# Reshaping a minibinder for an ABC transporter ATPase

A loop aspartate stands out on this ABC transporter ATPase from Saprospiraceae: it offers a binder both its negative charge and its backbone, right beside a hydrophobic patch.

Target, possibly a single domain: MRNLLAFPDESRVWIYQADRPFEDGDIPKINADIESFCTQWTSHNHELKAIGGVMHDLFVVLVVDETNSSASGCSIDKSVSFVKSLELKYGRKLLERNNVAWLDQDEQLQITPLACLKAVVESGRVKMDTRVFDNLVTTRKDYISRWTVPLGESWMKRFVK

Starting 70-residue minibinder: GIIEIIEKIIRILRKRYYSLFMKLLRRDQEKKEKGKGKKEEEIIEALIEITDALIEIRDALQKILDKLKQ

Backbone model:
Amino acid sequence: MRNLLAFPDESRVWIYQADRPFEDGDIPKINADIESFCTQWTSHNHELKAIGGVMHDLFVVLVVDETNSSASGCSIDKSVSFVKSLELKYGRKLLERNNVAWLDQDEQLQITPLACLKAVVESGRVKMDTRVFDNLVTTRKDYISRWTVPLGESWMKRFVK
Amino acid sequence: GIIEIIEKIIRILRKRYYSLFMKLLRRDQEKKEKGKGKKEEEIIEALIEITDALIEIRDALQKILDKLKQ
């Protein structure tokens, strides 16, 4: 992920959240698989640049610079197929969007089913200023600035009313 | 045991890496200045190198433990 600094703000971002954290020993292997995929993903079009990596032991993040290219149509199908291969290889669910990741008062990552979010807010464990992960960001700009946002400023607010 | 301790250290170092990496990205986005994140980049590289070394050590120790059980 180190080269993300060189990518434009408009670069496309995909975030896939696992159902639970990856095993410590798997993370280097997952990062190697992501690197290999990004190389293959862009090998047919020299105008494409792609990087990716594991973040917070929980997310697979992929980034594509398409500014010089007409590659937009084929990218998503190959990325979904790759993520499915990660699911099988590492025993995780990565294509479901039924969990909310959030940061507690000690900045420790917590995972709560979306269906349970209202109850967790009512208990006081999560508040409207609690930072939650918005995995629907689509650009490098928003990934950097809006991947974690207060619950009250997020699309997830509607599930606690 | 020793394996469990190494795994805890690995997790701590990865958490530091993730935090510093996001801070570096935000600083770069806000200021757009070259070289401003040089200390953070050096710390990130060190955390990556230390974490990778600890994983190799953990794997080597696990192999030794597996052989002793056989």
């Amino acid at each position: 992920m180190r080269n993300l600094l060189a990518f434009p703000d408009e670069s496309r971002v995909w975030i896939y959240q696992a159902d639970r954290p990856f095993e410590d020993g798997d993370i280097p292997k997952i990062n190697a698989d992501i690197e290999s995929f990004c190389t293959q993903w862009t090998s047919h079009n020299h105008e494409l640049k792609a990087i990716g990596g594991v973040m917070h032991d929980l997310f697979v993040v992929l980034v594509v610079d398409e500014t010089n290219s007409s590659a937009s149509g084929c990218s998503i199908d190959k990325s979904v197929s790759f993520v499915k291969s990660l699911e099988l290889k590492y025993g995780r669910k990565l294509l479901e969007r039924n969990n909310v990741a959030w940061l507690d008062q000690d900045e420790q990552l917590q995972i709560t089913p979306l269906a349970c979010l209202k109850a967790v807010v009512e208990s006081g464990r999560v508040k409207m200023d609690t930072r939650v992960f918005d995995n629907l960001v689509t650009t490098r700009k928003d990934y950097i600035s809006r991947w974690t946002v207060p619950l009250g400023e997020s699309w997830m607010k509607r599930f606690v009313k | 045991g020793i394996i469990e301790i190494i795994e805890k250290i690995i997790r701590i170092l990865r958490k530091r890496y993730y935090s510093l990496f996001m801070k570096l990205l935000r600083r770069d986005q806000e200021k757009k200045e070259k070289g401003k994140g040089k200390k953070e980049e050096e710390i990130i590289e060190a955390l990556i190198e230390i974490t990778d070394a600890l994983i190799e050590i953990r794997d080597a120790l696990q192999k030794i433990l597996d052989k002793l059980k056989q």

Every structure and outcome here comes from computation, not measurement.

The binder's first helix makes most of the contacts. Its R11, R14 and Y18 face target D24 and D57, while its F21, M22 and L25 cover the patch around target L4, L5, M55 and I144. All mutations are in the binder, and each mutant is compared with the baseline, the best design so far.

## K31A

Q: What does K31A do to the first helix?

A: The mutant ranks lower and is dropped. Neither side chain steadily touches the target, so contacts do not explain the loss.

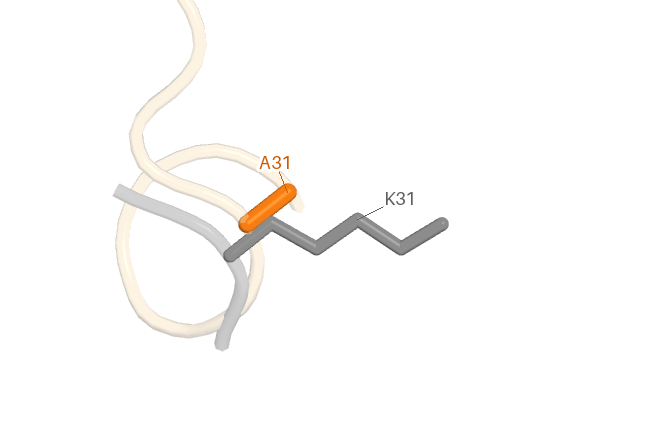
K31A, with no target residue close enough to draw; close-ups show old side chains gray, new ones orange and target residues blue. Dashes in these pictures mark polar contacts in a single prediction; some don't hold up in repeat predictions, and the text doesn't count them.

## F21M and Q29N

Q: How do F21M and Q29N fare together?

A: They are predicted to be harmful and are discarded. Position 21 trades target M1 and M55 for N3 and L5, and the shorter N29 loses a hydrogen bond to the backbone of target K141. The binder shifts, and either mutation could be responsible.

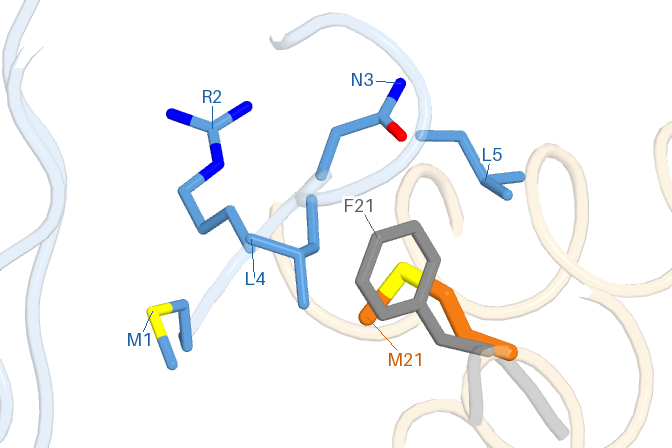
F21M beside target M1 through L5, with the old binder laid onto the new pose.

## R58K

Q: Does R58K, in the second helix, matter?

A: It is predicted to be harmless, and the baseline stays. The charge is preserved, and neither residue holds a lasting target contact.

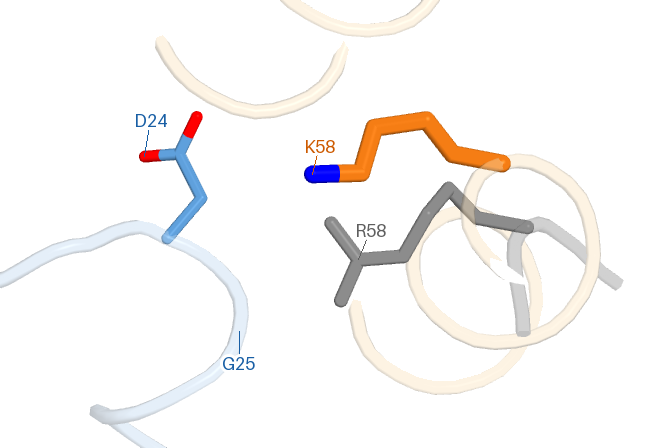
R58K near target D24 and G25.

## R26M

Q: What happens when R26M removes a first-helix charge?

A: It scores far below the baseline and is rejected. Arginine rests against target I144, which might seem to suit methionine, yet the mutant cannot be placed reliably.

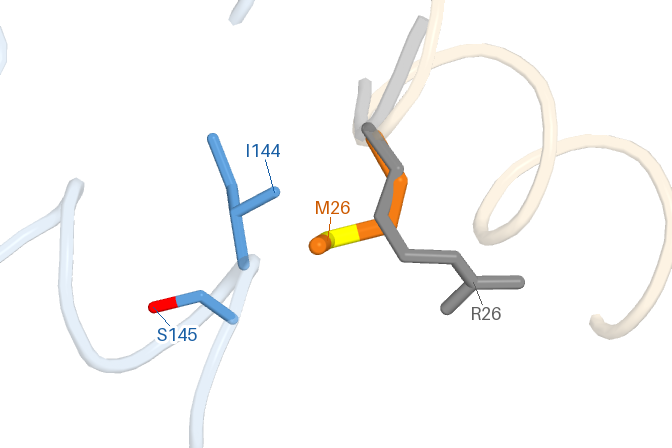
R26M laid onto the earlier pose, near target I144 and S145.

## K32E

Q: What about reversing a charge with K32E?

A: The predicted effect is neutral, so K32 stays. Its salt bridge to target D9 disappears in the mutant, suggesting that this pairing contributes little.

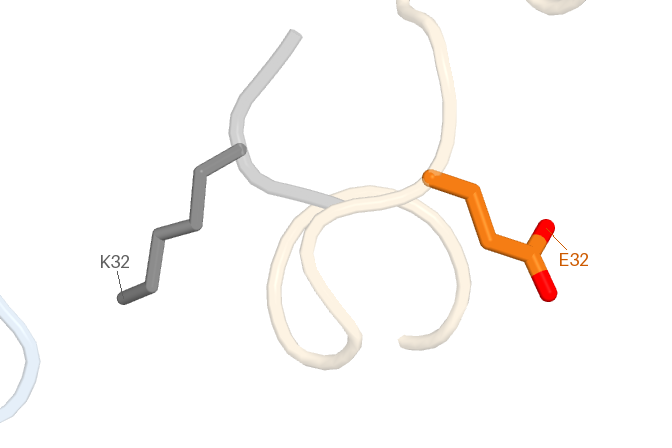
K32E, with the old binder laid onto the new pose and no target residue in range.

## Q29L

Q: What follows when Q29L replaces an amide with hydrocarbon?

A: The mutant ranks higher and becomes the baseline. Leucine gives up the backbone hydrogen bond to target K141 and lies against target K141 and I144. Nonpolar contact may suit this spot because it avoids stripping water from an amide.

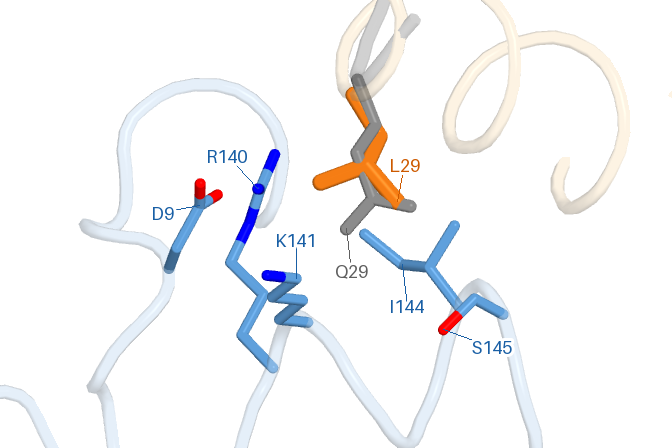
Q29L among target R140, K141, I144 and S145.

## F21L and L25Y

Q: What if F21L and L25Y move the aromatic ring one turn along?

A: The predicted effect is strongly negative, and neither is kept. F21 and L25 cover target M1, L4, L5, M55 and I144, whereas the mutant finds no convincing placement. Tyrosine may crowd the patch, or leucine underfill it; the pair cannot tell us which.

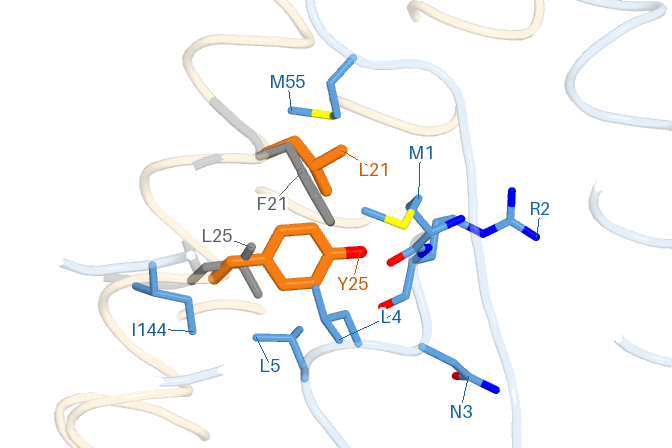
F21L and L25Y laid onto the earlier pose, near target M1, L4, L5, M55 and I144.

## D28E

Q: How much does the extra methylene of D28E matter?

A: The mutant ranks far lower, so D28 stays. Glutamate still touches target L5 but loses the salt bridge to target R140, and the binder shifts, separating its R11 from target D24. The longer acid may fit poorly here.

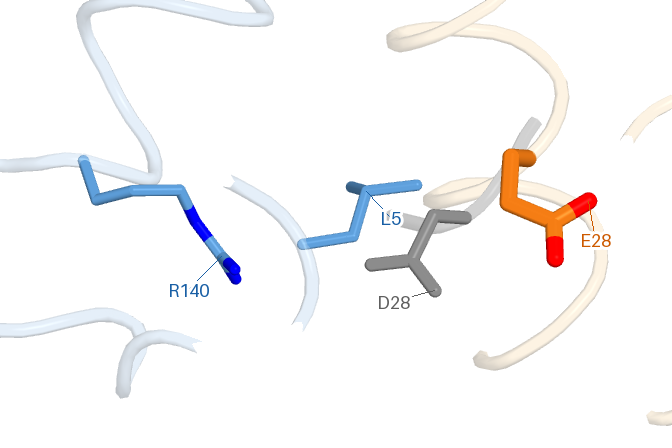
D28E beside target L5 and R140.

## R26T

Q: How does a small polar residue fare in R26T?

A: By the model, it is far less likely to bind, and is dropped. No dependable pose remains. With methionine also disfavored, arginine may offer something beyond touching target I144, perhaps its charge.

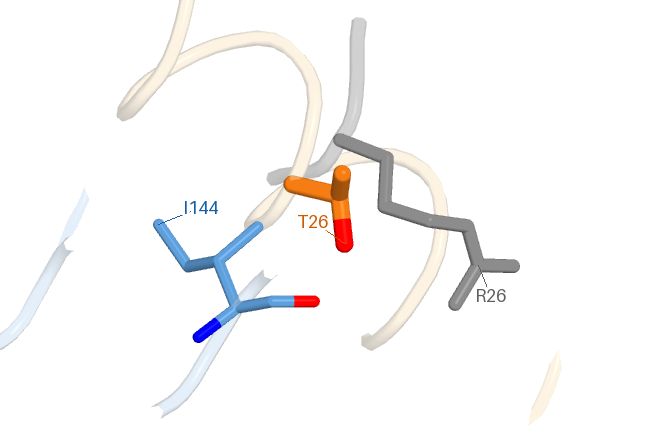
R26T laid onto the earlier pose, near target I144.

## E7I and K15M

Q: What comes of making the first helix greasier with E7I and K15M?

A: The pair scores far below the baseline and is discarded. E7 grazes target D24 and K15 hydrogen-bonds to target Q108, but the mutant's placement is uncertain. These surroundings may prefer polar residues, though neither mutation is isolated.

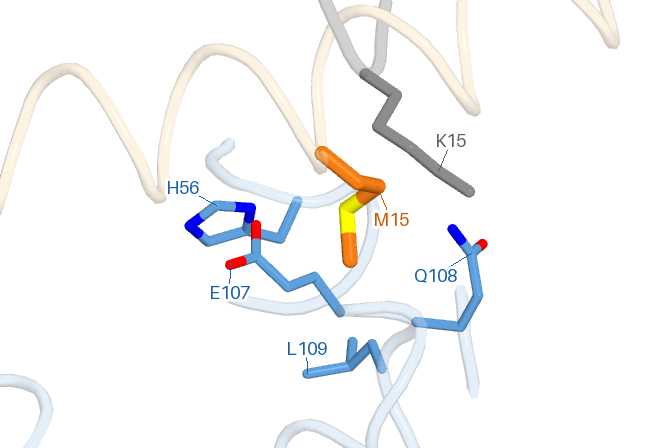
K15M near target H56, E107, Q108 and L109.

## Y17W

Q: What does the larger ring of Y17W do?

A: It ranks far higher and becomes the baseline. Tyrosine only brushes target M1, whereas tryptophan settles against it, plausibly burying more nonpolar surface. Binder K15 also gains a salt bridge to target D57, while binder R26 leaves target I144.

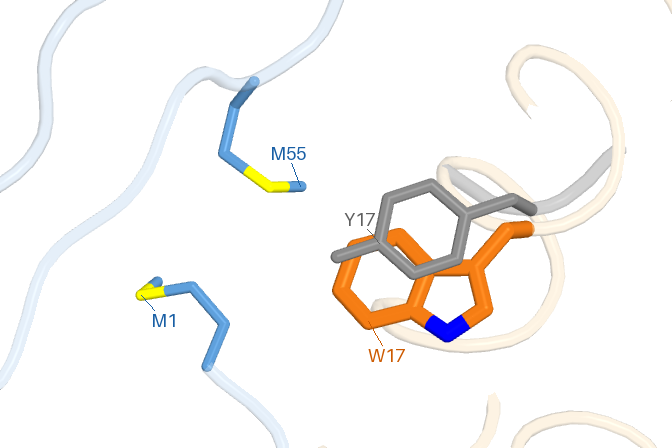
Y17W beside target M1 and M55.

## K31A on the W17 baseline

Q: How does K31A behave with W17 and L29 present?

A: It is predicted to be very harmful, and K31 stays. The binder shifts, breaking salt bridges to target D24 and D57. Position 31 still has no steady target partner, so the effect is presumably indirect.

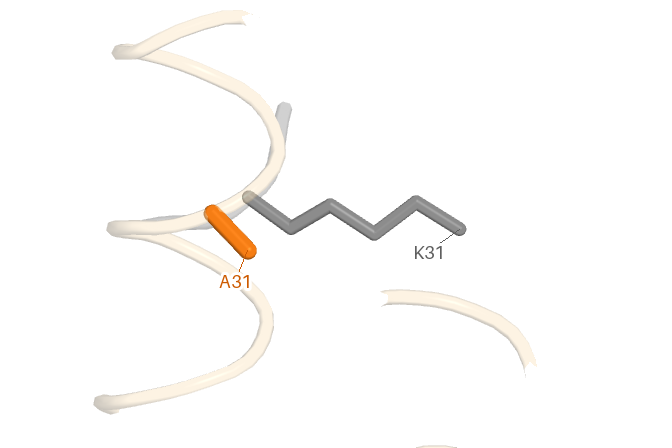
K31A, with no target residue near enough to show.

## Y18R

Q: What if Y18R puts a positive charge beside target D57?

A: The mutant ranks far lower and is rejected. Tyrosine lies along target M55, H56 and D57, hydrogen-bonding to the aspartate's backbone and side chain. Arginine yields no trustworthy pose, suggesting that charge cannot replace this fit.

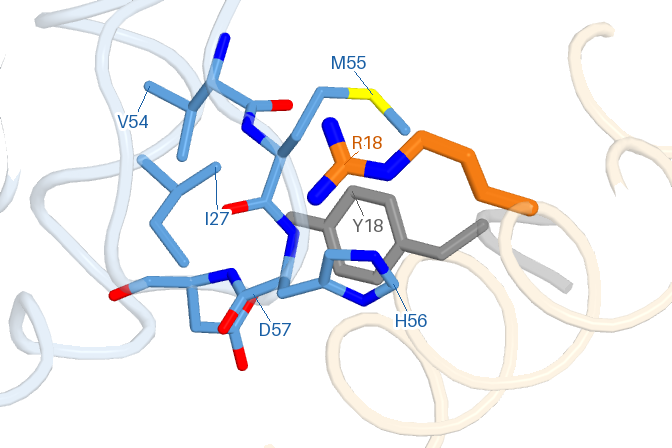
Y18R laid onto the earlier pose, near target M55, H56 and D57.

## L24I

Q: Does moving a branch point with L24I change things?

A: It scores level with the baseline and is not adopted. Both isomers touch target L5, which apparently accepts either shape.

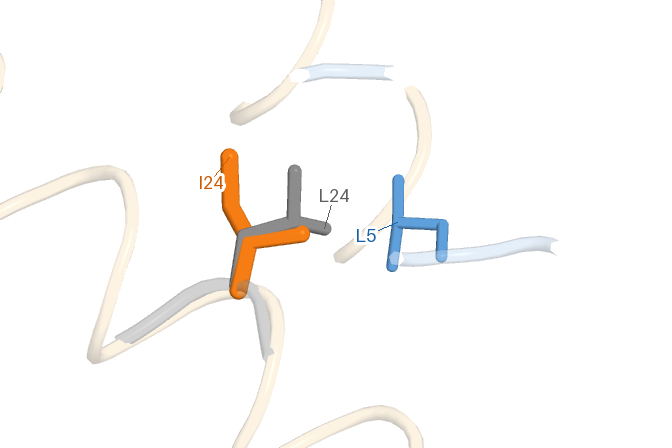
L24I beside target L5.

## K23E and I48K

Q: What about K23E in the first helix with I48K in the second?

A: The predicted effect is positive, and both join the baseline. Position 23 has no steady target contact before or after, and K48 keeps isoleucine's contact with target L5. Elsewhere, binder W17, K32 and Q62 gain target M55, D9 and P28, respectively. Neither mutation can be credited alone.

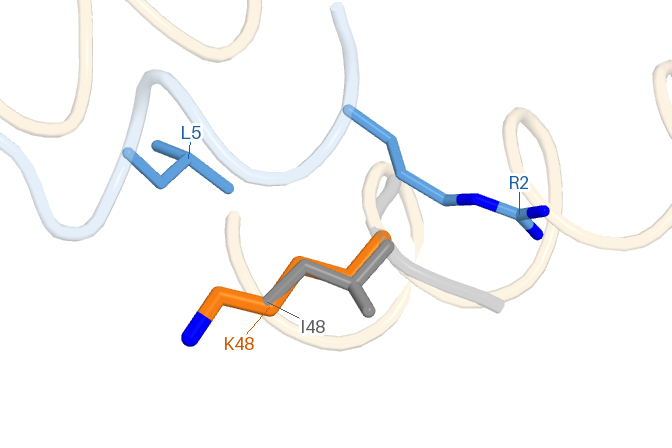
I48K beside target R2 and L5.

## Y18S and L24V

Q: What results from shrinking two side chains with Y18S and L24V?

A: The mutant scores far below the baseline and is dropped. Serine hydrogen-bonds to the backbone of target H56 but loses target M55 and D57, while valine scarcely reaches target L5. Y18R makes the missing tyrosine a likely cause, though valine may contribute.

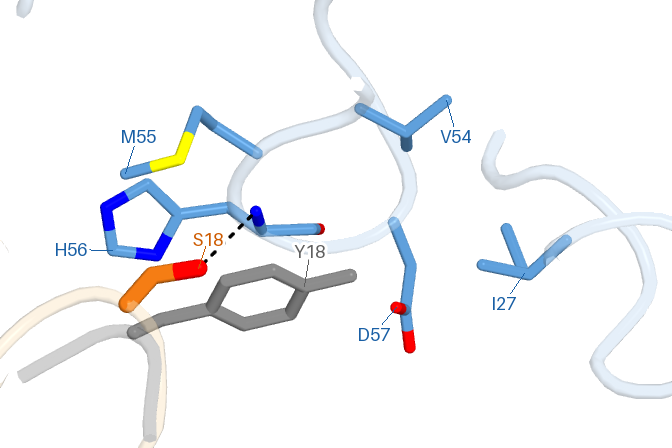
Y18S near target M55, H56 and D57.

## What this target wants

The best design carries Y17W, K23E, Q29L and I48K. It ranks far higher than the start, with a confidently predicted interface.

Final sequence: GIIEIIEKIIRILRKRWYSLFMELLRRDLEKKEKGKGKKEEEIIEALKEITDALIEIRDALQKILDKLKQ

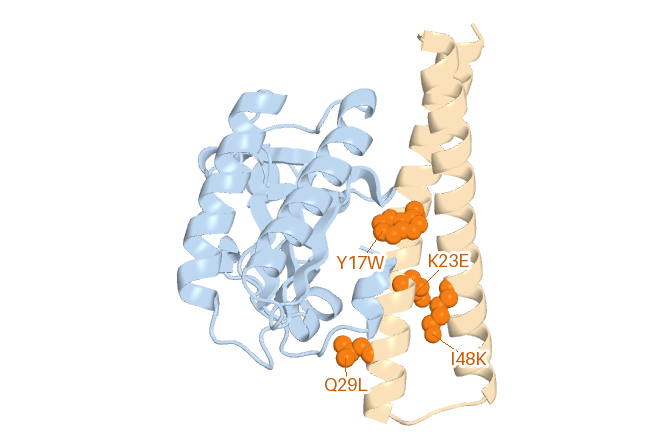
The final complex, with the target pale blue, the binder pale orange and the mutated side chains as orange spheres.

The predictions favor a helix that matches the target's acids and covers its hydrophobic patch. Binder R11 and R14 supply positive charge to target D24 and D57, while binder Y18 gives the D57 loop both a ring and hydrogen bonds. The binder's aromatic W17 and F21 and flexible M22 cover the region around target M1 and M55. Its aliphatic L24, L25 and L29 meet target L5 and I144, with isoleucine tolerated at 24.

They disfavor replacing binder Y18, lengthening D28, or combining F21L with L25Y or E7I with K15M. They also favor keeping binder R26 and K31, a reminder that a residue with little target contact is not necessarily free to change.